User: What surface does the binder cover on this bacterial hypoxanthine phosphoribosyltransferase?

The target is: MPFAHPAEQRLAELFDSYGIRWEYEPTTFVLATDAEGRPTSAFTPDFYLPDFDLYVELTTLRQPLVTRKHRKLRALAALRPDVRVKMLYRRDVERLAAKYGLGSLVA

The starting minibinder is: NLSQEELKKLAEEKKKEFEKLYEKAKKEGDEEKLAEVEIANIIYDAALKKAPNSFLLRVGHYEALIDFLQ

Predicted complex (target, then binder):
């Protein structure tokens, strides 16, 4: 599975280790359209967890790009309050992997 | 290694510590920390299905949550 960043691959491996179903970038949410109905802003979360009806977006980028993602998340929340998206930083994935990926918790 | 009763008590102590930190994160509106907790709980629930009576797993879970909230 070709991932855009190593942190995405690591999170996918963590999900696989625990049998958590996931889909990579399965849904693009249109946030704005022009007069002809063509999308002008869209957001594609990195992961969807079907058993939880939850989208997960990883951010590994510096503050300006994070601010743009936050704007898109707010727009999505206004348009689709039924859609749950959680944003994680790369450090958060590393911390999850350290606690759950070492095997010490599952005996 | 700790006994099962010792692990149970430790898990309860860690749970109380987690609850204090979680309430603080909620009051502060710290969406990043709340997101980390939700994802960790998803992983924990899956791990618990593999080892439903493991107090060691419970201790490790709350320790991870405490780390995320600090």
């Amino acid at each position: 599975m070709p991932f855009a960043h190593p942190a995405e691959q690591r999170l996918a491996e963590l999900f696989d280790s625990y049998g958590i179903r996931w889909e990579y970038e399965p849904t693009t949410f249109v946030l704005a359209t022009d007069a002809e109905g063509r999308p002008t802003s869209a957001f594609t979360p990195d992961f969807y967890l079907p058993d939880f009806d939850l989208y997960v977006e990883l951010t590994t980028l510096r503050q300006p790009l994070v601010t743009r993602k936050h704007r898109k998340l707010r727009a999505l929340a206004a348009l689709r309050p039924d859609v749950r998206v959680k944003m994680l930083y790369r450090r958060d994935v590393e911390r999850l992997a350290a606690k759950y990926g070492l095997g010490s918790l599952v005996a | 290694n700790l006994s099962q009763e010792e692990l149970k008590k430790l898990a309860e102590e860690k749970k109380k510590e987690f609850e204090k930190l979680y309430e603080k994160a909620k009051k502060e509106g710290d969406e990043e920390k709340l997101a980390e907790v939700e994802i960790a709980n998803i992983i924990y629930d899956a791990a618990l299905k593999k080892a439903p009576n493991s107090f060691l797993l419970r201790v490790g879970h709350y320790e991870a949550l405490i780390d995320f909230l600090q």

Reply: It covers a hydrophobic patch including target Y18, I20, F52, L88 and L96, bordered by charged R84, K86, D92 and R95. The binder's second helix lays I39, I42 and I43 on the patch, and its third adds F68. These structures, and every outcome, reflect how a prediction model sees the interface rather than any laboratory measurement.

User: Binder A47 touches target Y18, and binder L57 touches target L105. So if I introduce A47E and L57R, does predicted binding go down?

Reply: Yes, it drops sharply, and the binder has no reliable placement. Charges probably suit these nonpolar contacts poorly, though neither mutation can be blamed alone.

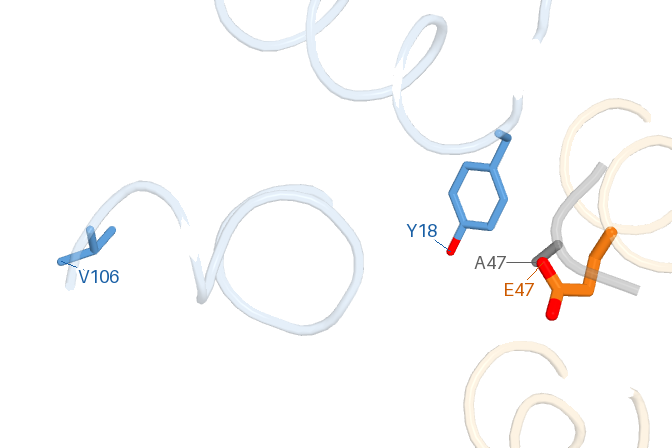
Binder A47E near target Y18 and V106, with the old side chain gray, the new one orange and target residues blue. In every panel, a dashed line is a polar contact in that particular model; the discussion ignores those that don't recur across predictions.

User: Binder E32 lies against target Y89, near the like charge of D92, while binder A46 meets target Y18 and I20. Is the design with E32L and A46I predicted to be the better binder?

Reply: No, it is predicted far worse than the start, with no dependable pose. Isoleucine may be too bulky for alanine's spot, but E32L could also contribute.

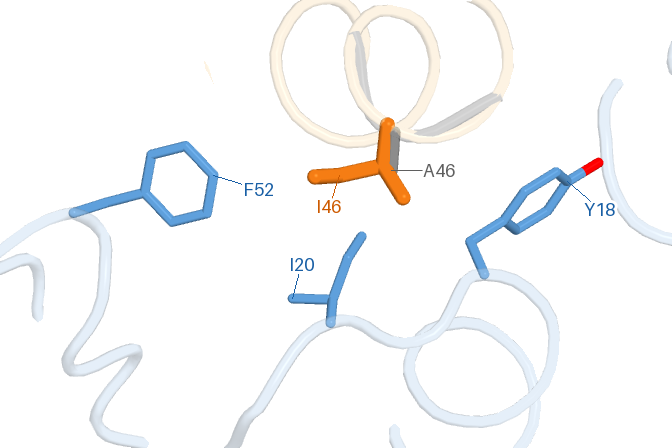
Binder A46I, laid onto the earlier pose, with target Y18, I20 and F52.

User: Binder E38 forms salt bridges with target R84 and K86. Would E38K be expected to mature affinity?

Reply: No, it severely erodes predicted affinity, leaving the binder's position uncertain. Reversing the charge probably turns attraction to those basic residues into repulsion.

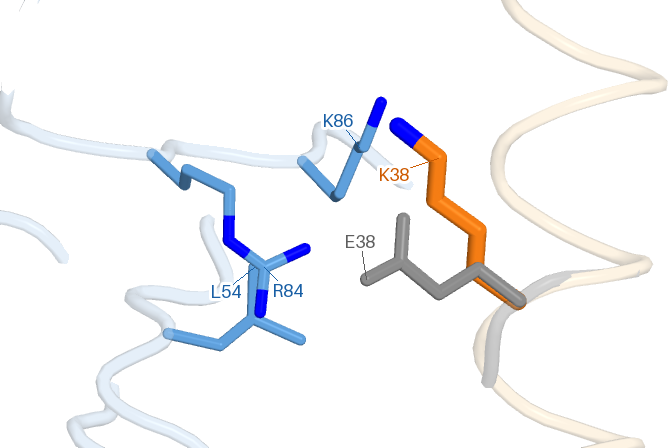
Binder E38K, laid onto the earlier pose, with target L54, R84 and K86.

User: Binder F18 and E28, on the first helix, make no lasting target contact. If we make F18A and E28D, do we lose modelled affinity?

Reply: No, we gain a great deal in the prediction, and this becomes the best design so far. Neither new residue engages the target steadily, but binder I43 trades target L14, Y18 and Y100 for F15, and binder E36 and I39 add target Y89 and K86, respectively. The binder's helices may settle differently, though the two mutations' shares are unknown.

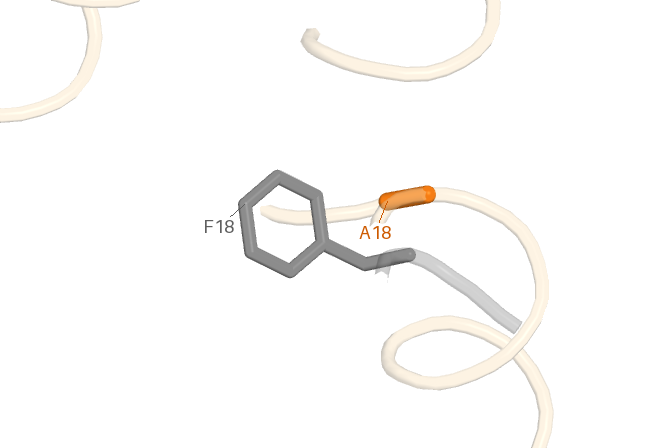
Binder F18A, with no target residue close enough to draw.

User: With both carried forward, binder A35 touches target K86, while binder D67 forms a salt bridge with target R95 and a hydrogen bond with Y100. How should A35K with D67Y rank against the best design so far?

Reply: Below it in predicted binding. The pose shifts, binder K35 finds no steady partner, and Y67 lies against target D92 and R95, hydrogen-bonding to D92. Placing lysine near the target's positive K86 may hurt, as may the bulkier tyrosine.

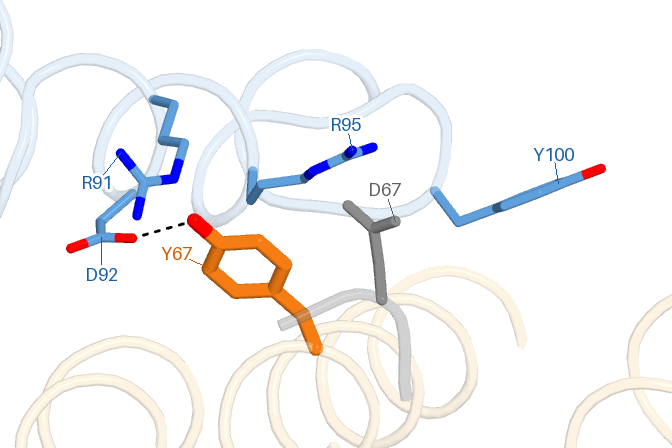
Binder D67Y with target R91, D92, R95 and Y100.

User: Binder F68 rests against target D92 and L96. If I introduce F68R, does computed binding go down?

Reply: Yes, it is predicted to drop. The arginine forms a salt bridge with target D92 and a hydrogen bond to M87's backbone, but the binder shifts, and its E32 loses hydrogen bonds to target H70 and Y89. The new polar contacts apparently cannot replace the ring's packing.

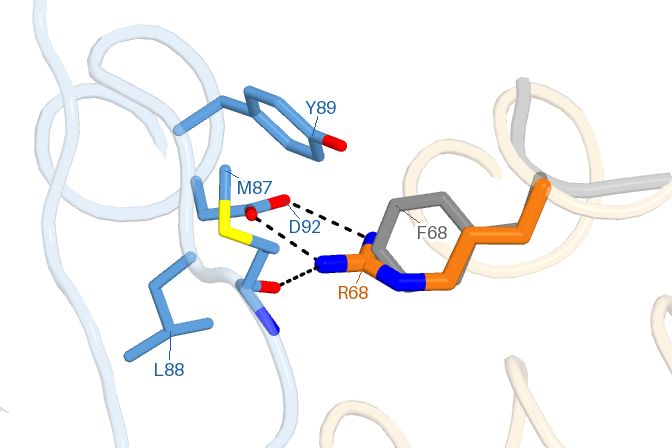
Binder F68R with target M87, L88, Y89 and D92, the old binder laid onto the new pose.

User: Binder I43, midway along the second helix, contacts target F15. Is the I43S design predicted to be the better binder?

Reply: No, it is predicted much worse and cannot be placed reliably. Small, polar serine probably leaves a gap over the hydrophobic patch.

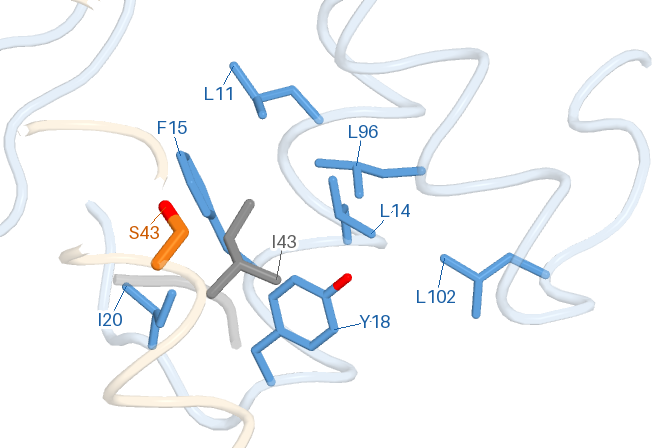
Binder I43S with target L14, F15, Y18 and L96 among its neighbours.

User: Binder A46 now touches target I20, and binder F68 still meets target D92 and L96. Would A46L with F68Y be expected to mature affinity?

Reply: No, the pair greatly erodes predicted affinity, and no trustworthy pose emerges. Both designs that enlarge position 46 fare badly, suggesting limited room there, but each carries a second mutation, and tyrosine's added hydroxyl could matter here.

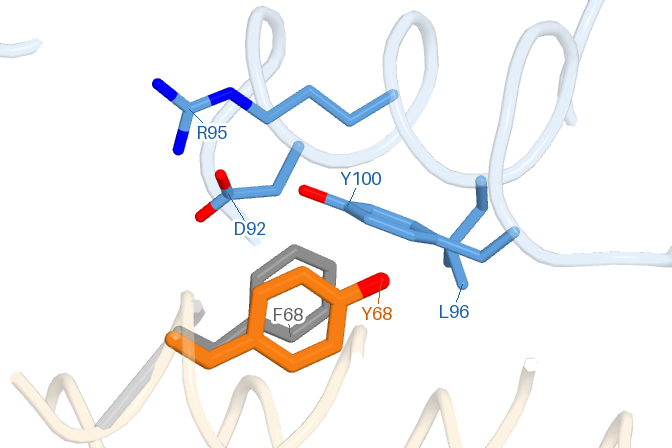
Binder F68Y, laid onto the earlier pose, with target D92, R95, L96 and Y100.

User: Binder D67 pairs with target R95 and Y100. If we make D67N alone, do we lose predicted affinity?

Reply: No, computed affinity stays about the same, and the mutation is not carried forward. The asparagine loses the salt bridge but lies against target R95, with a backbone hydrogen bond to it, while binder L56 and V59 reach target Y100. The negative charge here seems dispensable.

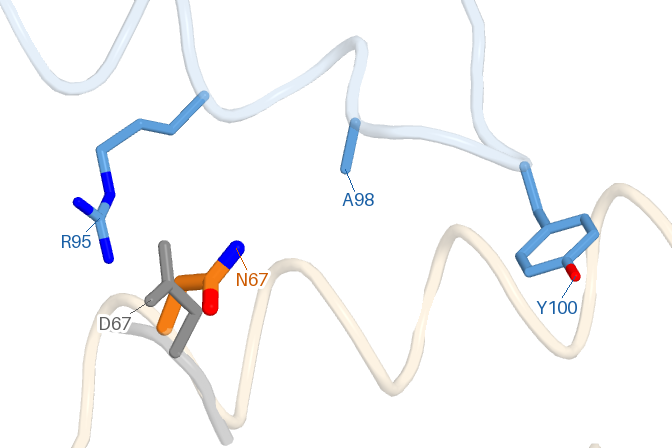
Binder D67N with target R95, A98 and Y100.

User: Binder I42 covers target L49 and F52. Binder Y44 contacts target L96, Y100 and L102, hydrogen-bonding to Y100's backbone. How should I42T with Y44L rank against the best design so far?

Reply: Far below it in predicted binding, with the binder's placement in doubt. Threonine offers less nonpolar surface, and leucine lacks tyrosine's ring and hydroxyl. Either loss could be responsible.

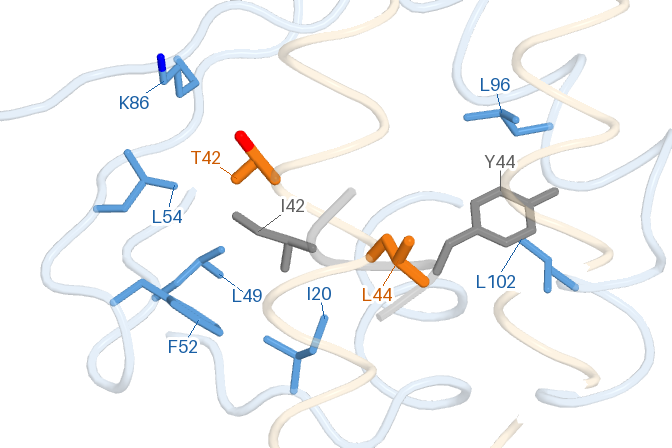
Binder I42T and Y44L with target residues including L49, F52, L96 and L102.

User: Binder F55, on the third helix, has no persistent target partner. So if I introduce F55N, does predicted binding go down?

Reply: No, it rises substantially in the prediction, making this the best design so far. The asparagine has no steady partner either, but the pose shifts. Binder E32 exchanges its hydrogen bonds to target H70 and Y89 for a salt bridge with R91, also approaching negative D92. Removing the ring may alter how the binder's helices pack; the contacts alone do not explain the gain.

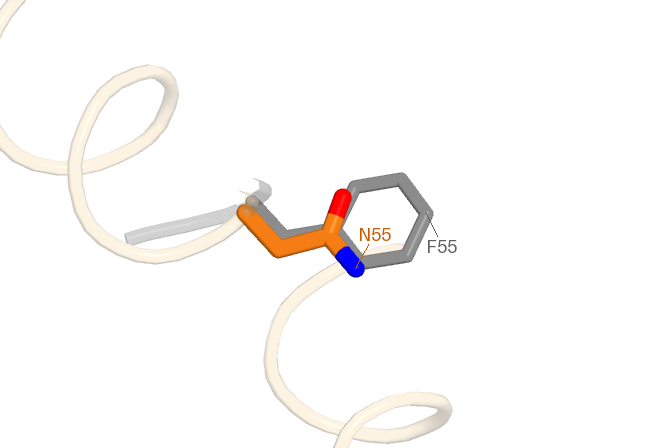
Binder F55N, the old binder laid onto the new pose, with no target residue close enough to draw.

User: With F55N retained, binder E36 touches target L96 and like-charged D92, and forms a salt bridge with R95. Binder F68 lies against target R95, L96, K99 and Y100. Is the design with E36T and F68Q predicted to be the better binder?

Reply: No, it is predicted far worse. Binder T36 hydrogen-bonds to target D92, while binder Q68 keeps only target R95. Losing the ring's broad packing is a plausible cause, consistent with F68R, though threonine may contribute.

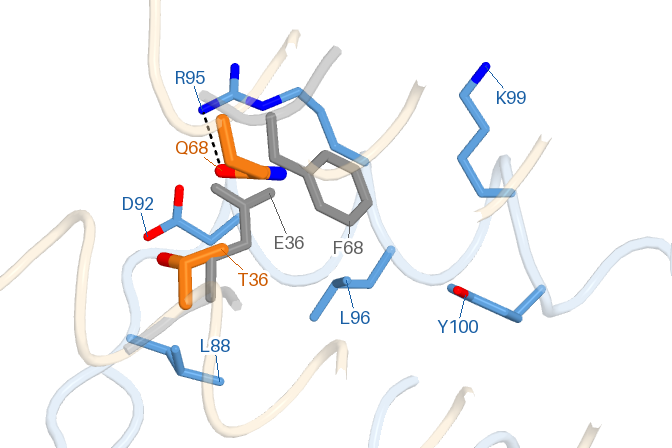
Binder F68Q and E36T with target D92, R95, L96, K99 and Y100.

User: Would E36I, at that same glutamate beside target D92, R95 and L96, be expected to mature affinity?

Reply: Yes, it improves predicted affinity and joins the best design so far. Isoleucine gives up the salt bridge but still touches target D92 and L96, and binder D67 and F68 gain backbone hydrogen bonds to target R95. Relieving repulsion from D92 while offering L96 a nonpolar neighbour probably outweighs the lost bridge.

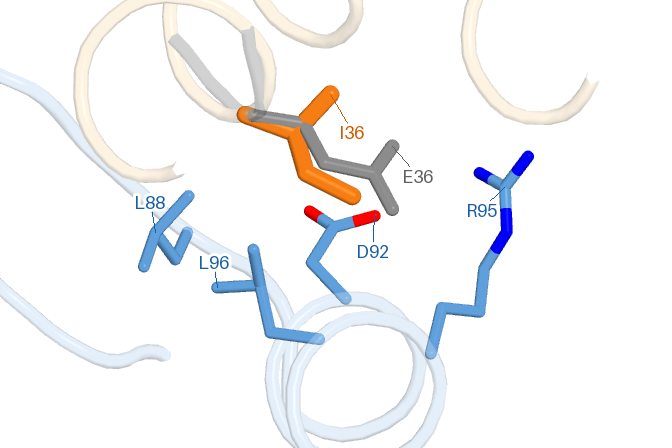
Binder E36I with target L88, D92, R95 and L96.

User: Binder D45 sits on the second helix without a lasting target contact. If we make D45N, do we lose modelled affinity?

Reply: No, it is predicted to stay about level, and the best design so far stands. The asparagine also lacks a steady partner, so this charge probably matters little to the interface.

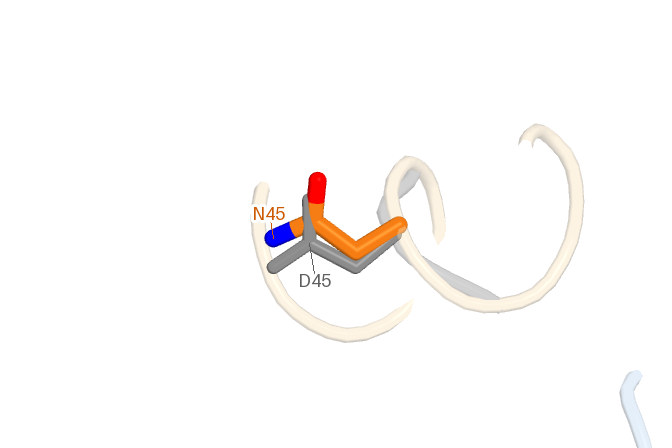
Binder D45N, with no target residue near enough to show.

User: Binder E13, on the first helix, has no regular contact with the target. How should E13K rank against the best design so far?

Reply: Level with it in predicted binding, so it is not adopted. The lysine finds no lasting partner, and binder F68 loses its backbone hydrogen bond to target R95 at no evident cost. Charge reversal seems tolerable outside the interface here.

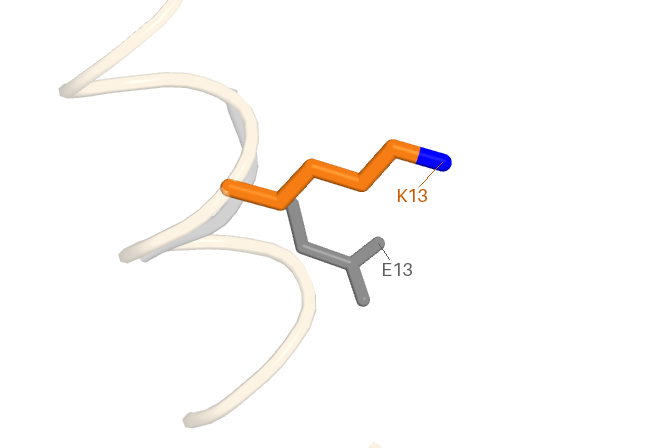
Binder E13K, with no target residue close enough to draw.

User: Binder I36 rests on target D92 and L96. If I introduce I36V, does computed binding go down?

Reply: No, it is predicted to hold steady, and isoleucine stays. Valine touches the same residues, suggesting that a smaller branched nonpolar side chain is enough.

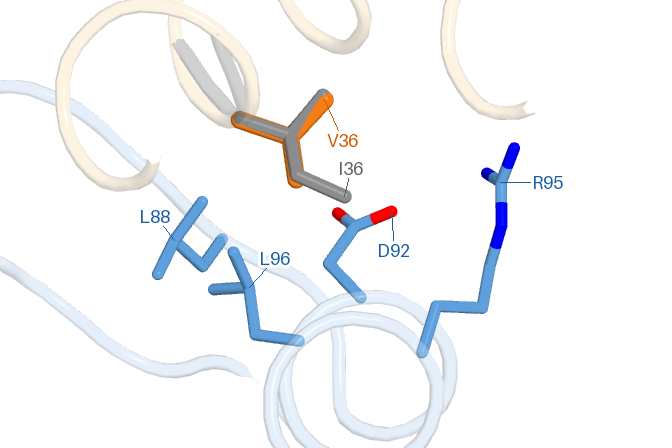
Binder I36V with target L88, D92, R95 and L96.

User: Which design is best overall?

Reply: The one carrying F18A, E28D, E36I and F55N. It is predicted to bind far better than the start, with a confidently modelled interface.

Its sequence is: NLSQEELKKLAEEKKKEAEKLYEKAKKDGDEEKLAIVEIANIIYDAALKKAPNSNLLRVGHYEALIDFLQ

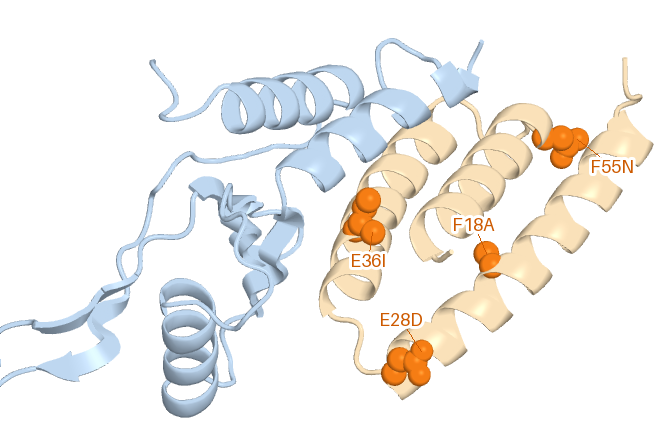
The whole final complex, with the target pale blue, the binder pale orange and side chains that differ from the start as orange spheres.

User: What does this target want from a binder?

Reply: The predictions favor a nonpolar face on the binder's second helix: I39 against target F15, L88 and L96, I42 against target I20 and F52, and I43 against target L14, Y18 and Y100. On the third helix, they favor phenylalanine at 68, over target L96 and Y100. At the rim, they prefer glutamate at binder 38, facing target R84 and K86, and isoleucine or valine at binder 36, beside target D92.

Both of the largest predicted gains involve replacing a phenylalanine with no steady target contact, so positions outside the interface deserve attention too.

The predictions argue against lysine at binder 38, serine at 43 and arginine at 68. Less certainly, because those mutations come in pairs, they also discourage bulk at 46, smaller side chains at 42 and 44, and charges at 35, 47 and 57.